# A nanobody against the UPF0434 protein KJ682_01630

A methionine in a loop of the bacterial UPF0434 protein KJ682_01630 offers a binder both a flexible hydrophobic side chain and a backbone open to hydrogen bonding. Around it, this target presents leucines, isoleucines and prolines, bordered by charged residues that are mostly acidic.

Target sequence: MLDPKLLEILACPACRQPVTPDEAHAWLYCRKCAVRYRVEDGIPIMLVEEAEKWDPAREQAGPGTQDREQG

Starting nanobody: QVQLQESGGGLVQAGGSLRLSCTVSGRIDYMAEVGWFRQAAGKGREFVAAMLWSVGYTYHTDSVKGRFTISKDSAKNTMYLQMNSLKPEDTAVYYCAHSDSIGARRRPEYYINWGQGTQVTVSS

All structures and binding changes described here are computed predictions, not experimental observations. Numbering is sequential along each chain and follows no antibody scheme. Each design is built on the running best, and its changes carry forward only if it takes over that role.

## The N-terminal helix and the Met46 loop

Design 1 changes valine 55 to methionine in CDR2 and aspartate 100 to glutamate in CDR3. The valine rests on target Ile9, and the aspartate has no stable contact. With these changes, the predicted affinity for the target rises, and this becomes the running best.

Binder Met55 reaches target Lys5, Leu6 and Ile9, while Glu100 finds no steady partner. Binder Ser101 gains a hydrogen bond to the backbone of target Met46. Wider coverage of the helix may help, though neither change is tested alone.

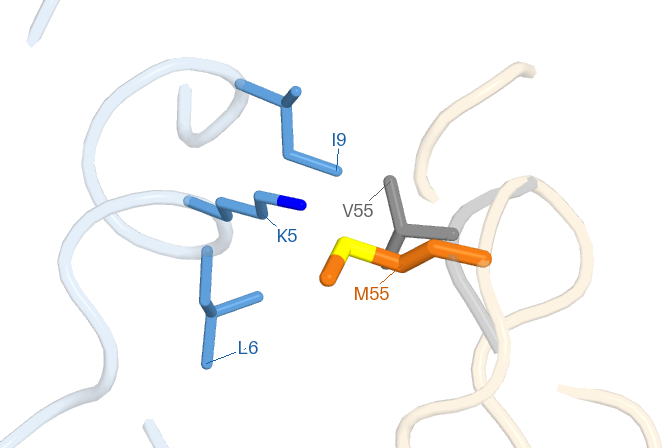
Valine 55 to methionine, with the old side chain in gray, the new one in orange, and target Lys5, Leu6 and Ile9 in blue. Throughout, dashed lines are the polar contacts of just the one model drawn; a bond that most other predictions lack is treated as absent in the text.

Design 2 changes isoleucine 102 to methionine in CDR3. The isoleucine lies against target Pro44 and Met46 and forms a backbone hydrogen bond with the latter. The modelled complex is likely looser than with the running best.

Binder Met102 keeps the backbone bond but packs only against Pro44. Binder Arg105 loses its salt bridge to target Glu40, while Arg106 gains one to target Asp41. In this setting, the more flexible side chain seems to fit less snugly.

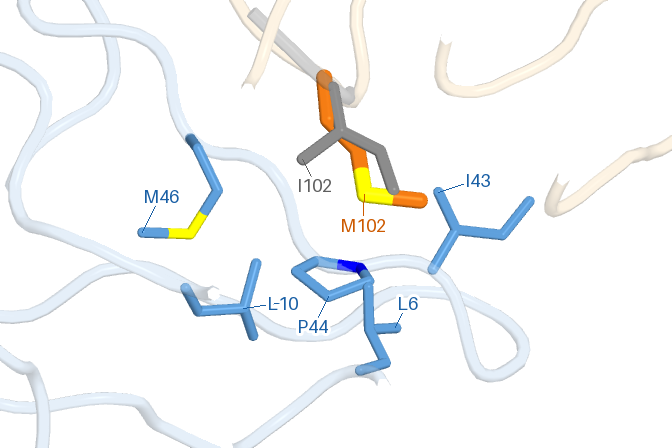
Isoleucine 102 to methionine, with target Leu6, Leu10, Ile43, Pro44 and Met46.

Design 3 changes methionine 55 to tyrosine, at the position covering target Lys5, Leu6 and Ile9. Changed this way, the binder is predicted to bind more strongly, and Tyr55 is carried forward.

The tyrosine lies against target Asp3, Lys5 and Leu6 and hydrogen bonds to Asp3. A ring with a polar tip plausibly suits this mixed surface, enough to offset some packing lost elsewhere.

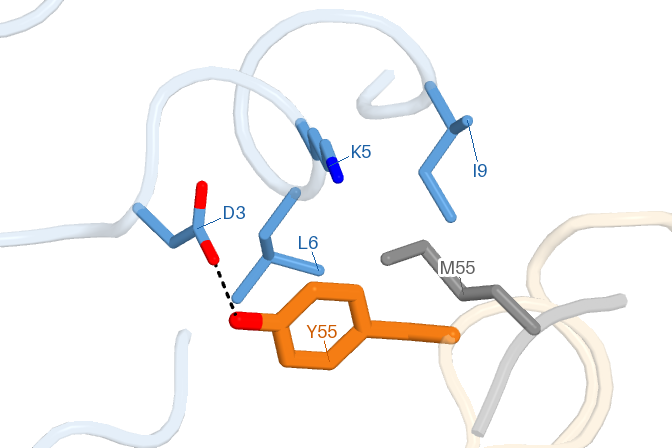
Methionine 55 to tyrosine, beside target Asp3, Lys5, Leu6 and Ile9.

Design 4 changes serine 101 to phenylalanine in CDR3. The serine hydrogen bonds to the backbone of target Met46. Predicted effect on affinity: strongly detrimental.

Binder Phe101 meets target Pro13, but its side chain cannot make the serine's bond. The new packing is probably too little compensation here.

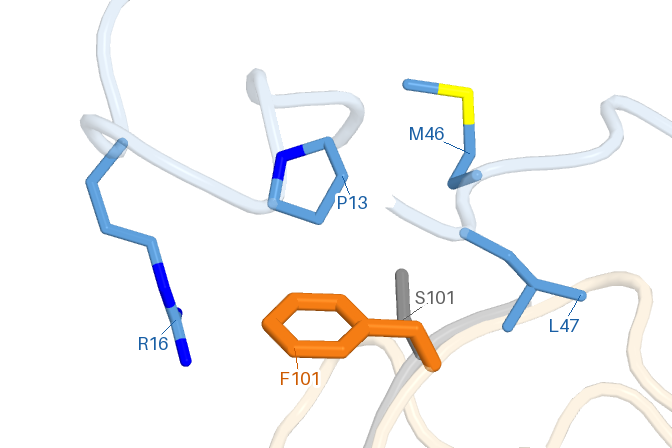
Serine 101 to phenylalanine, near target Pro13, Arg16, Met46 and Leu47.

Design 5 changes tyrosine 30 to proline in CDR1, leucine 52 to isoleucine in CDR2, serine 101 to phenylalanine and isoleucine 102 to methionine. The tyrosine grazes target Ile9, and the leucine grazes Leu6. The serine and isoleucine bond to the backbone of target Met46, and the isoleucine also touches Pro44. With these changes, computed affinity rises, and all four enter the running best.

Binder Phe101 now contacts target Pro13 and Met46. Binder Met102 keeps the backbone bond and reaches target Leu6, Leu10, Pro44 and Met46, while binder Pro30 and Ile52 remain peripheral. Both CDR3 changes were unfavorable alone, so they may need each other to fit, although the other two changes could also reshape the loops.

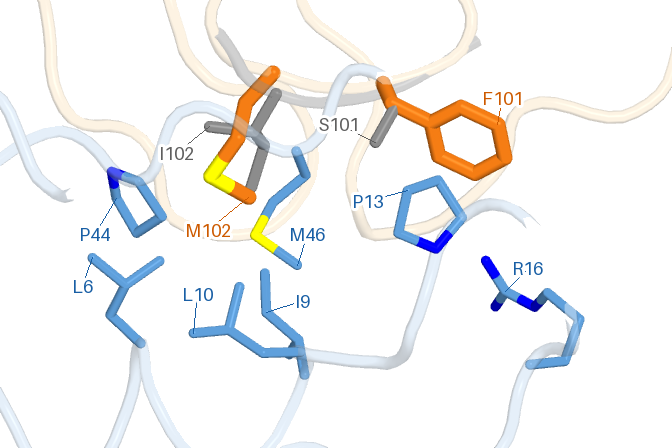
Isoleucine 102 to methionine and serine 101 to phenylalanine, among target Leu6, Ile9, Leu10, Pro13, Arg16, Pro44 and Met46.

## The rim of the site

Design 6 changes proline 30 to tyrosine, tyrosine 55 to proline, tyrosine 57 to phenylalanine and tyrosine 110 to lysine. In that order, the old residues graze target Ile9, cover the Asp3 patch, rest on Ile43, and contact Leu47, Glu49 and Glu50. The modelled complex is likely much looser than with the running best.

The pose shifts. Binder Phe57 takes over the N-terminal patch, Pro55 and Tyr30 contact target Ile9, and binder Lys110 only skims the surface. Losing the tyrosine hydrogen bonds to target Asp3 and Glu50 may contribute, as may proline's constraint on CDR2.

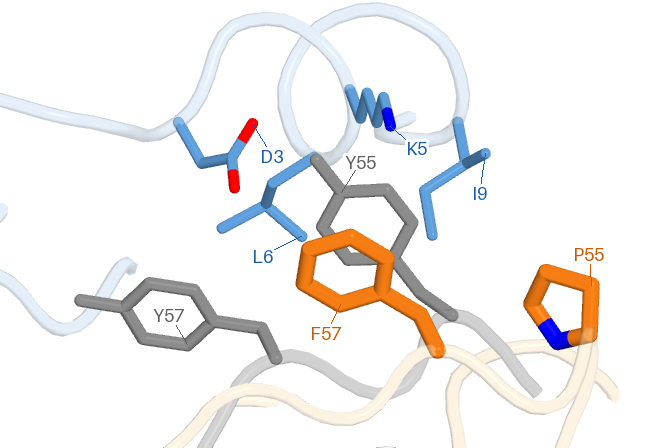
Tyrosine 57 to phenylalanine and tyrosine 55 to proline near target Asp3, Lys5, Leu6 and Ile9, with the old binder laid onto the new pose.

Design 7 changes aspartate 29 to methionine, proline 30 to aspartate, serine 54 to leucine and alanine 104 to aspartate. Binder Asp29 forms a salt bridge with target Arg16. The proline and serine brush target Ile9, and the alanine brushes Leu47. This binder is expected to bind far less strongly.

No reliable pose emerges, so contacts cannot explain the result. One possibility is that a new carboxylate is poorly tolerated beside the target's nonpolar Leu47.

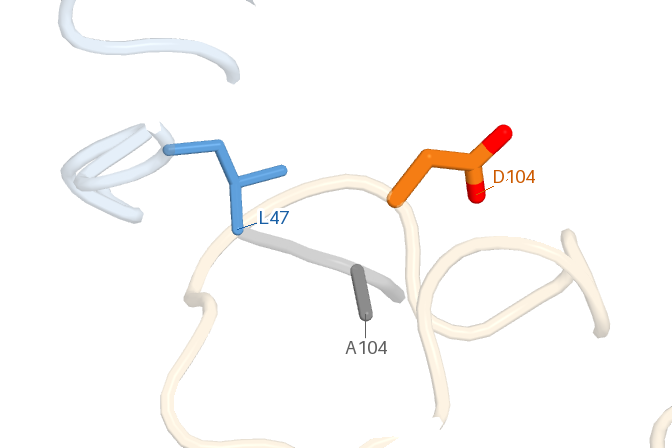
Alanine 104 to aspartate beside target Leu47, with the variant laid onto the earlier design's pose.

## The hydrophobic center and its acidic border

Design 8 changes phenylalanine 101 to valine and arginine 105 to asparagine. The ring contacts target Pro13 and Met46, and the arginine pairs with target Glu40 and Asp41. Expected effect on affinity: detrimental.

Binder Val101 touches target Met46 and Leu47 but misses Pro13, and the neutral asparagine hardly reaches Glu40. Shorter reach and lost charge pairing may both matter.

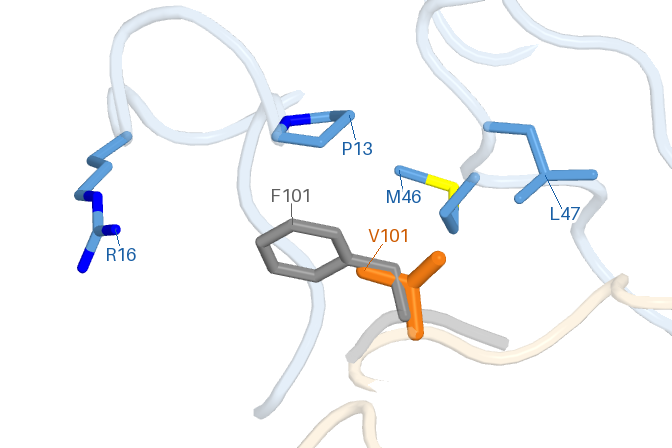
Phenylalanine 101 to valine, with target Pro13, Arg16, Met46 and Leu47.

Design 9 changes serine 54 to glycine and phenylalanine 101 to proline. The serine skims target Ile9, and the ring lies on target Pro13 and Met46. With this pair, predicted affinity falls sharply.

The binder cannot be placed with confidence. Proline may distort the backbone next to the hydrogen bond between binder Met102 and target Met46, and glycine may loosen CDR2.

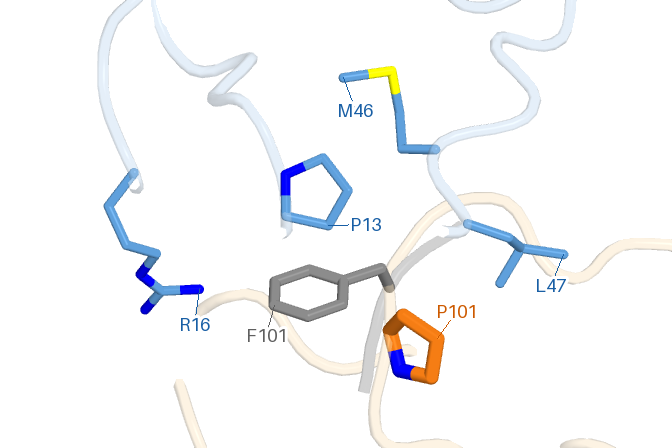
Phenylalanine 101 to proline, with target Pro13, Arg16, Met46 and Leu47.

Design 10 changes tyrosine 55 to phenylalanine and phenylalanine 101 to leucine. The tyrosine hydrogen bonds to target Asp3, and the old phenylalanine spans target Pro13 and Met46. The computed complex is likely far looser than with the running best.

The pose is too uncertain to read. Both changes look conservative, but one removes a hydroxyl and the other an aromatic ring, and either loss could be responsible.

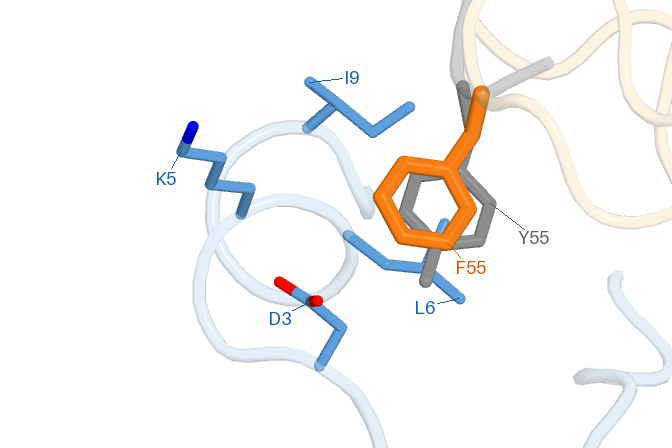
Tyrosine 55 to phenylalanine, beside target Asp3, Lys5, Leu6 and Ile9.

Design 11 changes arginine 105 to valine, at the CDR3 position paired with target Glu40 and Asp41. With valine there, the binder is predicted to bind less strongly.

Binder Val105 makes only glancing contact with target Ile43. Because this change stands alone, it suggests that a long, positive side chain is useful at this acidic edge.

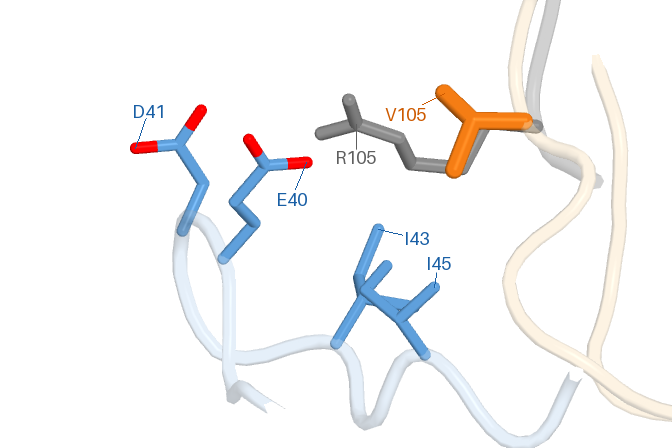
Arginine 105 to valine, near target Glu40, Asp41, Ile43 and Ile45.

Design 12 changes tyrosine 59 to serine, phenylalanine 101 to leucine, arginine 105 to lysine and tyrosine 110 to phenylalanine. On the target, the old residues respectively contact Ile43; Pro13 and Met46; Glu40 and Asp41; and Leu47, Glu49 and Glu50. Computed effect on affinity: severely detrimental.

There is no dependable pose to explain it. Charge is preserved, so reduced packing or the missing hydrogen bond to target Glu50 may be involved.

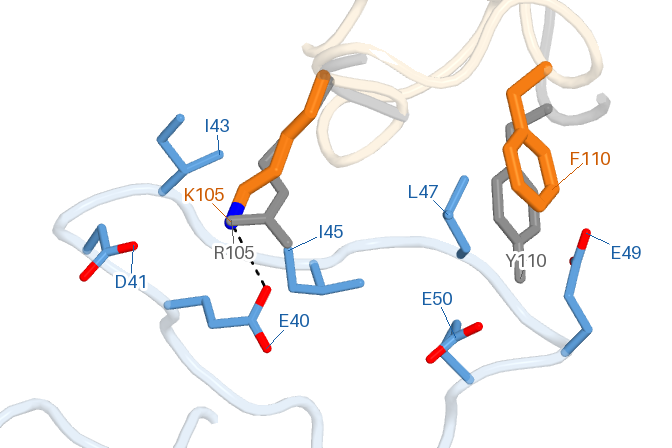
Arginine 105 to lysine and tyrosine 110 to phenylalanine, with target Glu40, Asp41, Ile43, Ile45, Leu47, Glu49 and Glu50.

Design 13 changes tyrosine 57 to proline, phenylalanine 101 to threonine, glycine 103 to alanine and tyrosine 110 to arginine. The aromatic residues cover target Ile43, Pro13 and Met46, and the Glu50 region, while the glycine lightly touches target Ile43, Pro44, Ile45 and Leu47. With these changes, modelled affinity falls steeply.

The binding geometry is unresolved. Removing so much aromatic surface is a plausible cause, and alanine might crowd the target loop.

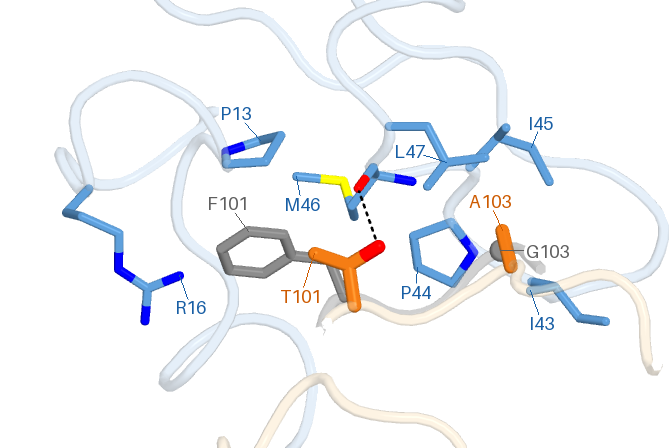
Glycine 103 to alanine and phenylalanine 101 to threonine, with target Pro13, Arg16 and Ile43 through Leu47.

Design 14 changes methionine 102 to isoleucine. The methionine sits among target Leu6, Leu10, Pro44 and Met46. The predicted complex is likely much looser than with the running best.

Binder Ile102 retains the backbone bond but packs only against target Pro44, and binder Arg105 loses target Glu40. Methionine's longer, unbranched chain appears important here. The preference is the reverse of that in design 2, so it depends on the surrounding binder residues, plausibly Phe101.

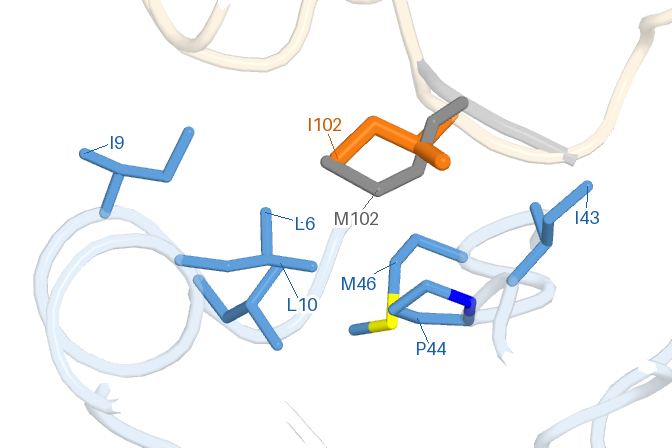
Methionine 102 to isoleucine, among target Leu6, Ile9, Leu10, Ile43, Pro44 and Met46.

## The flanks around Asp3, Ile43 and Glu50

Design 15 changes tyrosine 55 to valine and phenylalanine 101 to serine. The tyrosine covers target Asp3, Lys5 and Leu6, and the phenylalanine covers Pro13 and Met46. So changed, the binder is expected to bind less strongly.

Binder Val55 touches target Lys5 and Ile9 without bonding to Asp3. Binder Ser101 regains its bond to the backbone of target Met46, which apparently does not make up for the lost aromatic contacts.

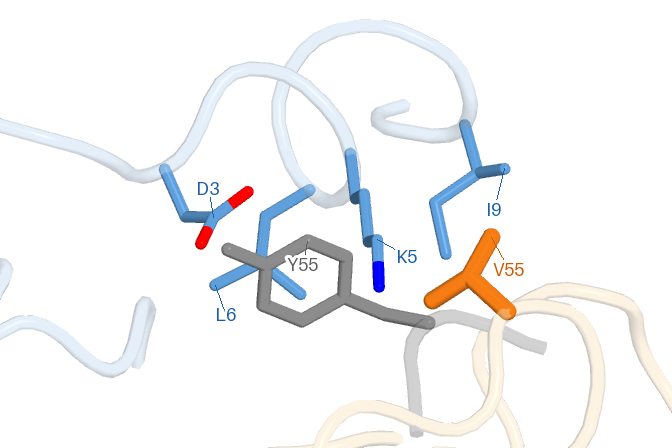
Tyrosine 55 to valine, beside target Asp3, Lys5, Leu6 and Ile9.

Design 16 changes aspartate 29 to alanine, serine 54 to glutamate, tyrosine 55 to valine and tyrosine 110 to arginine. The old residues respectively pair with target Arg16, graze Ile9, bond to Asp3 and bond to Glu50. Predicted effect on affinity: detrimental.

Binder Arg110 forms salt bridges with target Glu49 and Glu50, and binder Glu100 takes over the pairing with target Arg16. These gains may be outweighed by losing the Asp3 bond or by placing the new glutamate against the target's hydrophobic Ile9.

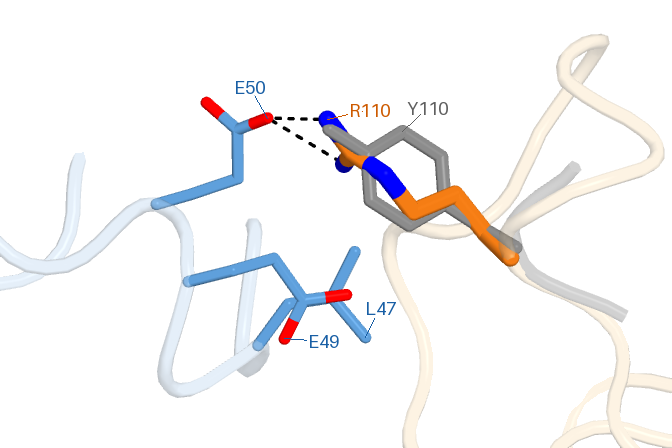
Tyrosine 110 to arginine, facing target Leu47, Glu49 and Glu50.

Design 17 changes aspartate 29 to asparagine and tyrosine 110 to lysine. The aspartate pairs with target Arg16, and the tyrosine lies along target Leu47, Glu49 and Glu50. With these changes, predicted affinity rises, and both join the running best.

Binder Lys110 keeps contact with target Leu47 and forms salt bridges with Glu49 and Glu50, while the asparagine only brushes Arg16. Better charge matching is the likely reason, though the changes are not separated. The same lysine made no such bridges in the shifted pose of design 6.

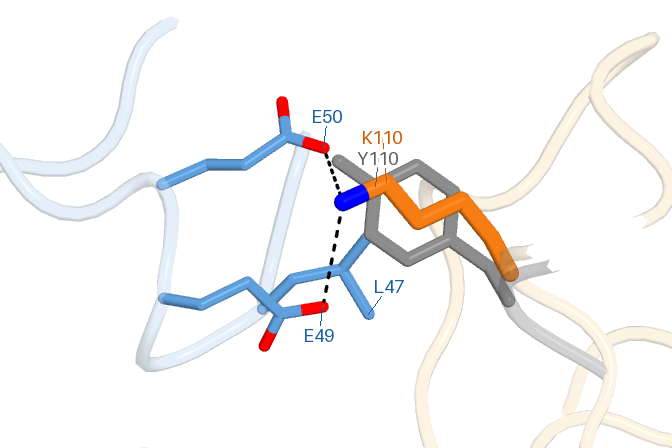
Tyrosine 110 to lysine, facing target Leu47, Glu49 and Glu50.

Design 18 changes serine 54 to glutamate and tyrosine 59 to glycine in CDR2. The serine skims target Ile9, and the tyrosine rests on target Ile43. The modelled complex is likely far looser than with the running best.

Neither new residue holds a contact. Binder Met31 also loses target Ala11, and binder Phe101 loses target Met46, suggesting that the disturbance spreads into the center.

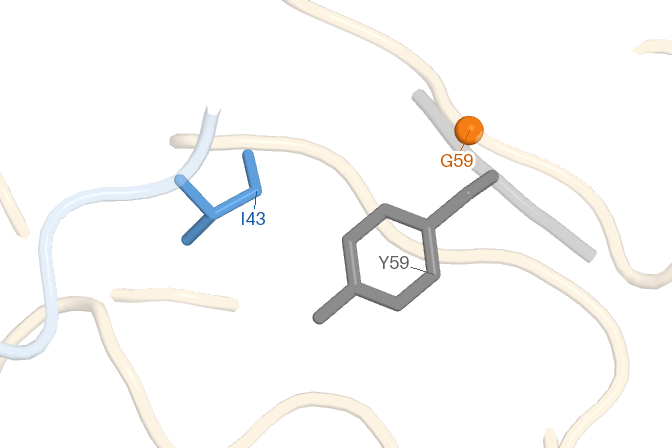
Tyrosine 59 to glycine, next to target Ile43.

Design 19 changes tyrosine 55 to valine and phenylalanine 101 to serine, now alongside binder Asn29 and Lys110. The tyrosine covers target Asp3, Lys5 and Leu6, and the phenylalanine covers Pro13, Arg16 and Met46. This binder is predicted to bind less strongly.

As in design 15, the valine meets target Lys5 and Ile9, and the serine bonds to the Met46 backbone. The smaller pair again seems unable to replace the rings.

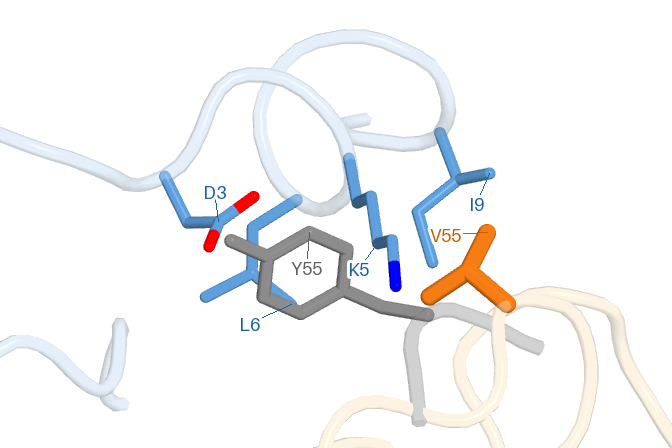
Tyrosine 55 to valine, with target Asp3, Lys5, Leu6 and Ile9.

## The whole interface

The overall best is design 17, which has a confidently modelled interface and is predicted to bind far better than the start. It carries Asn29, Pro30, Ile52, Tyr55, Glu100, Phe101, Met102 and Lys110 as its new residues.

Final sequence: QVQLQESGGGLVQAGGSLRLSCTVSGRINPMAEVGWFRQAAGKGREFVAAMIWSYGYTYHTDSVKGRFTISKDSAKNTMYLQMNSLKPEDTAVYYCAHSEFMGARRRPEKYINWGQGTQVTVSS

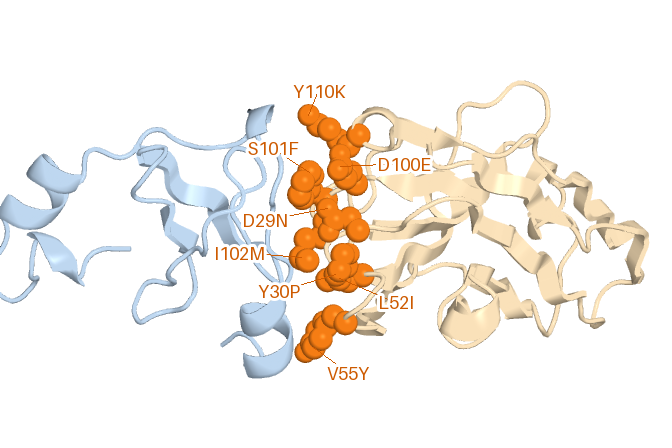
The whole final complex, with the target in pale blue, the binder in pale orange, and side chains that differ from the start as orange spheres.

The predictions favor a binder that hydrogen bonds to the backbone of target Met46 and surrounds that residue with hydrophobic side chains. Binder Phe101 and Met102 do this as a pair, assisted by Met31, with Met102 also reaching target Leu6 and Leu10. In CDR2, they favor tyrosine at position 55, bonding to target Asp3, and tyrosines at 57 and 59 against target Ile43.

At the border, they favor long, complementary charges: binder Arg105 for target Glu40 and Asp41, and binder Lys110 for target Glu49 and Glu50. Binder Glu100 also pairs with target Arg16. They disfavor shrinking the aromatic contacts, removing the charge at 105, and pairing Phe101 with isoleucine at 102. Proline at 55, 57 or 101 also looks best avoided, though each appears only alongside other changes.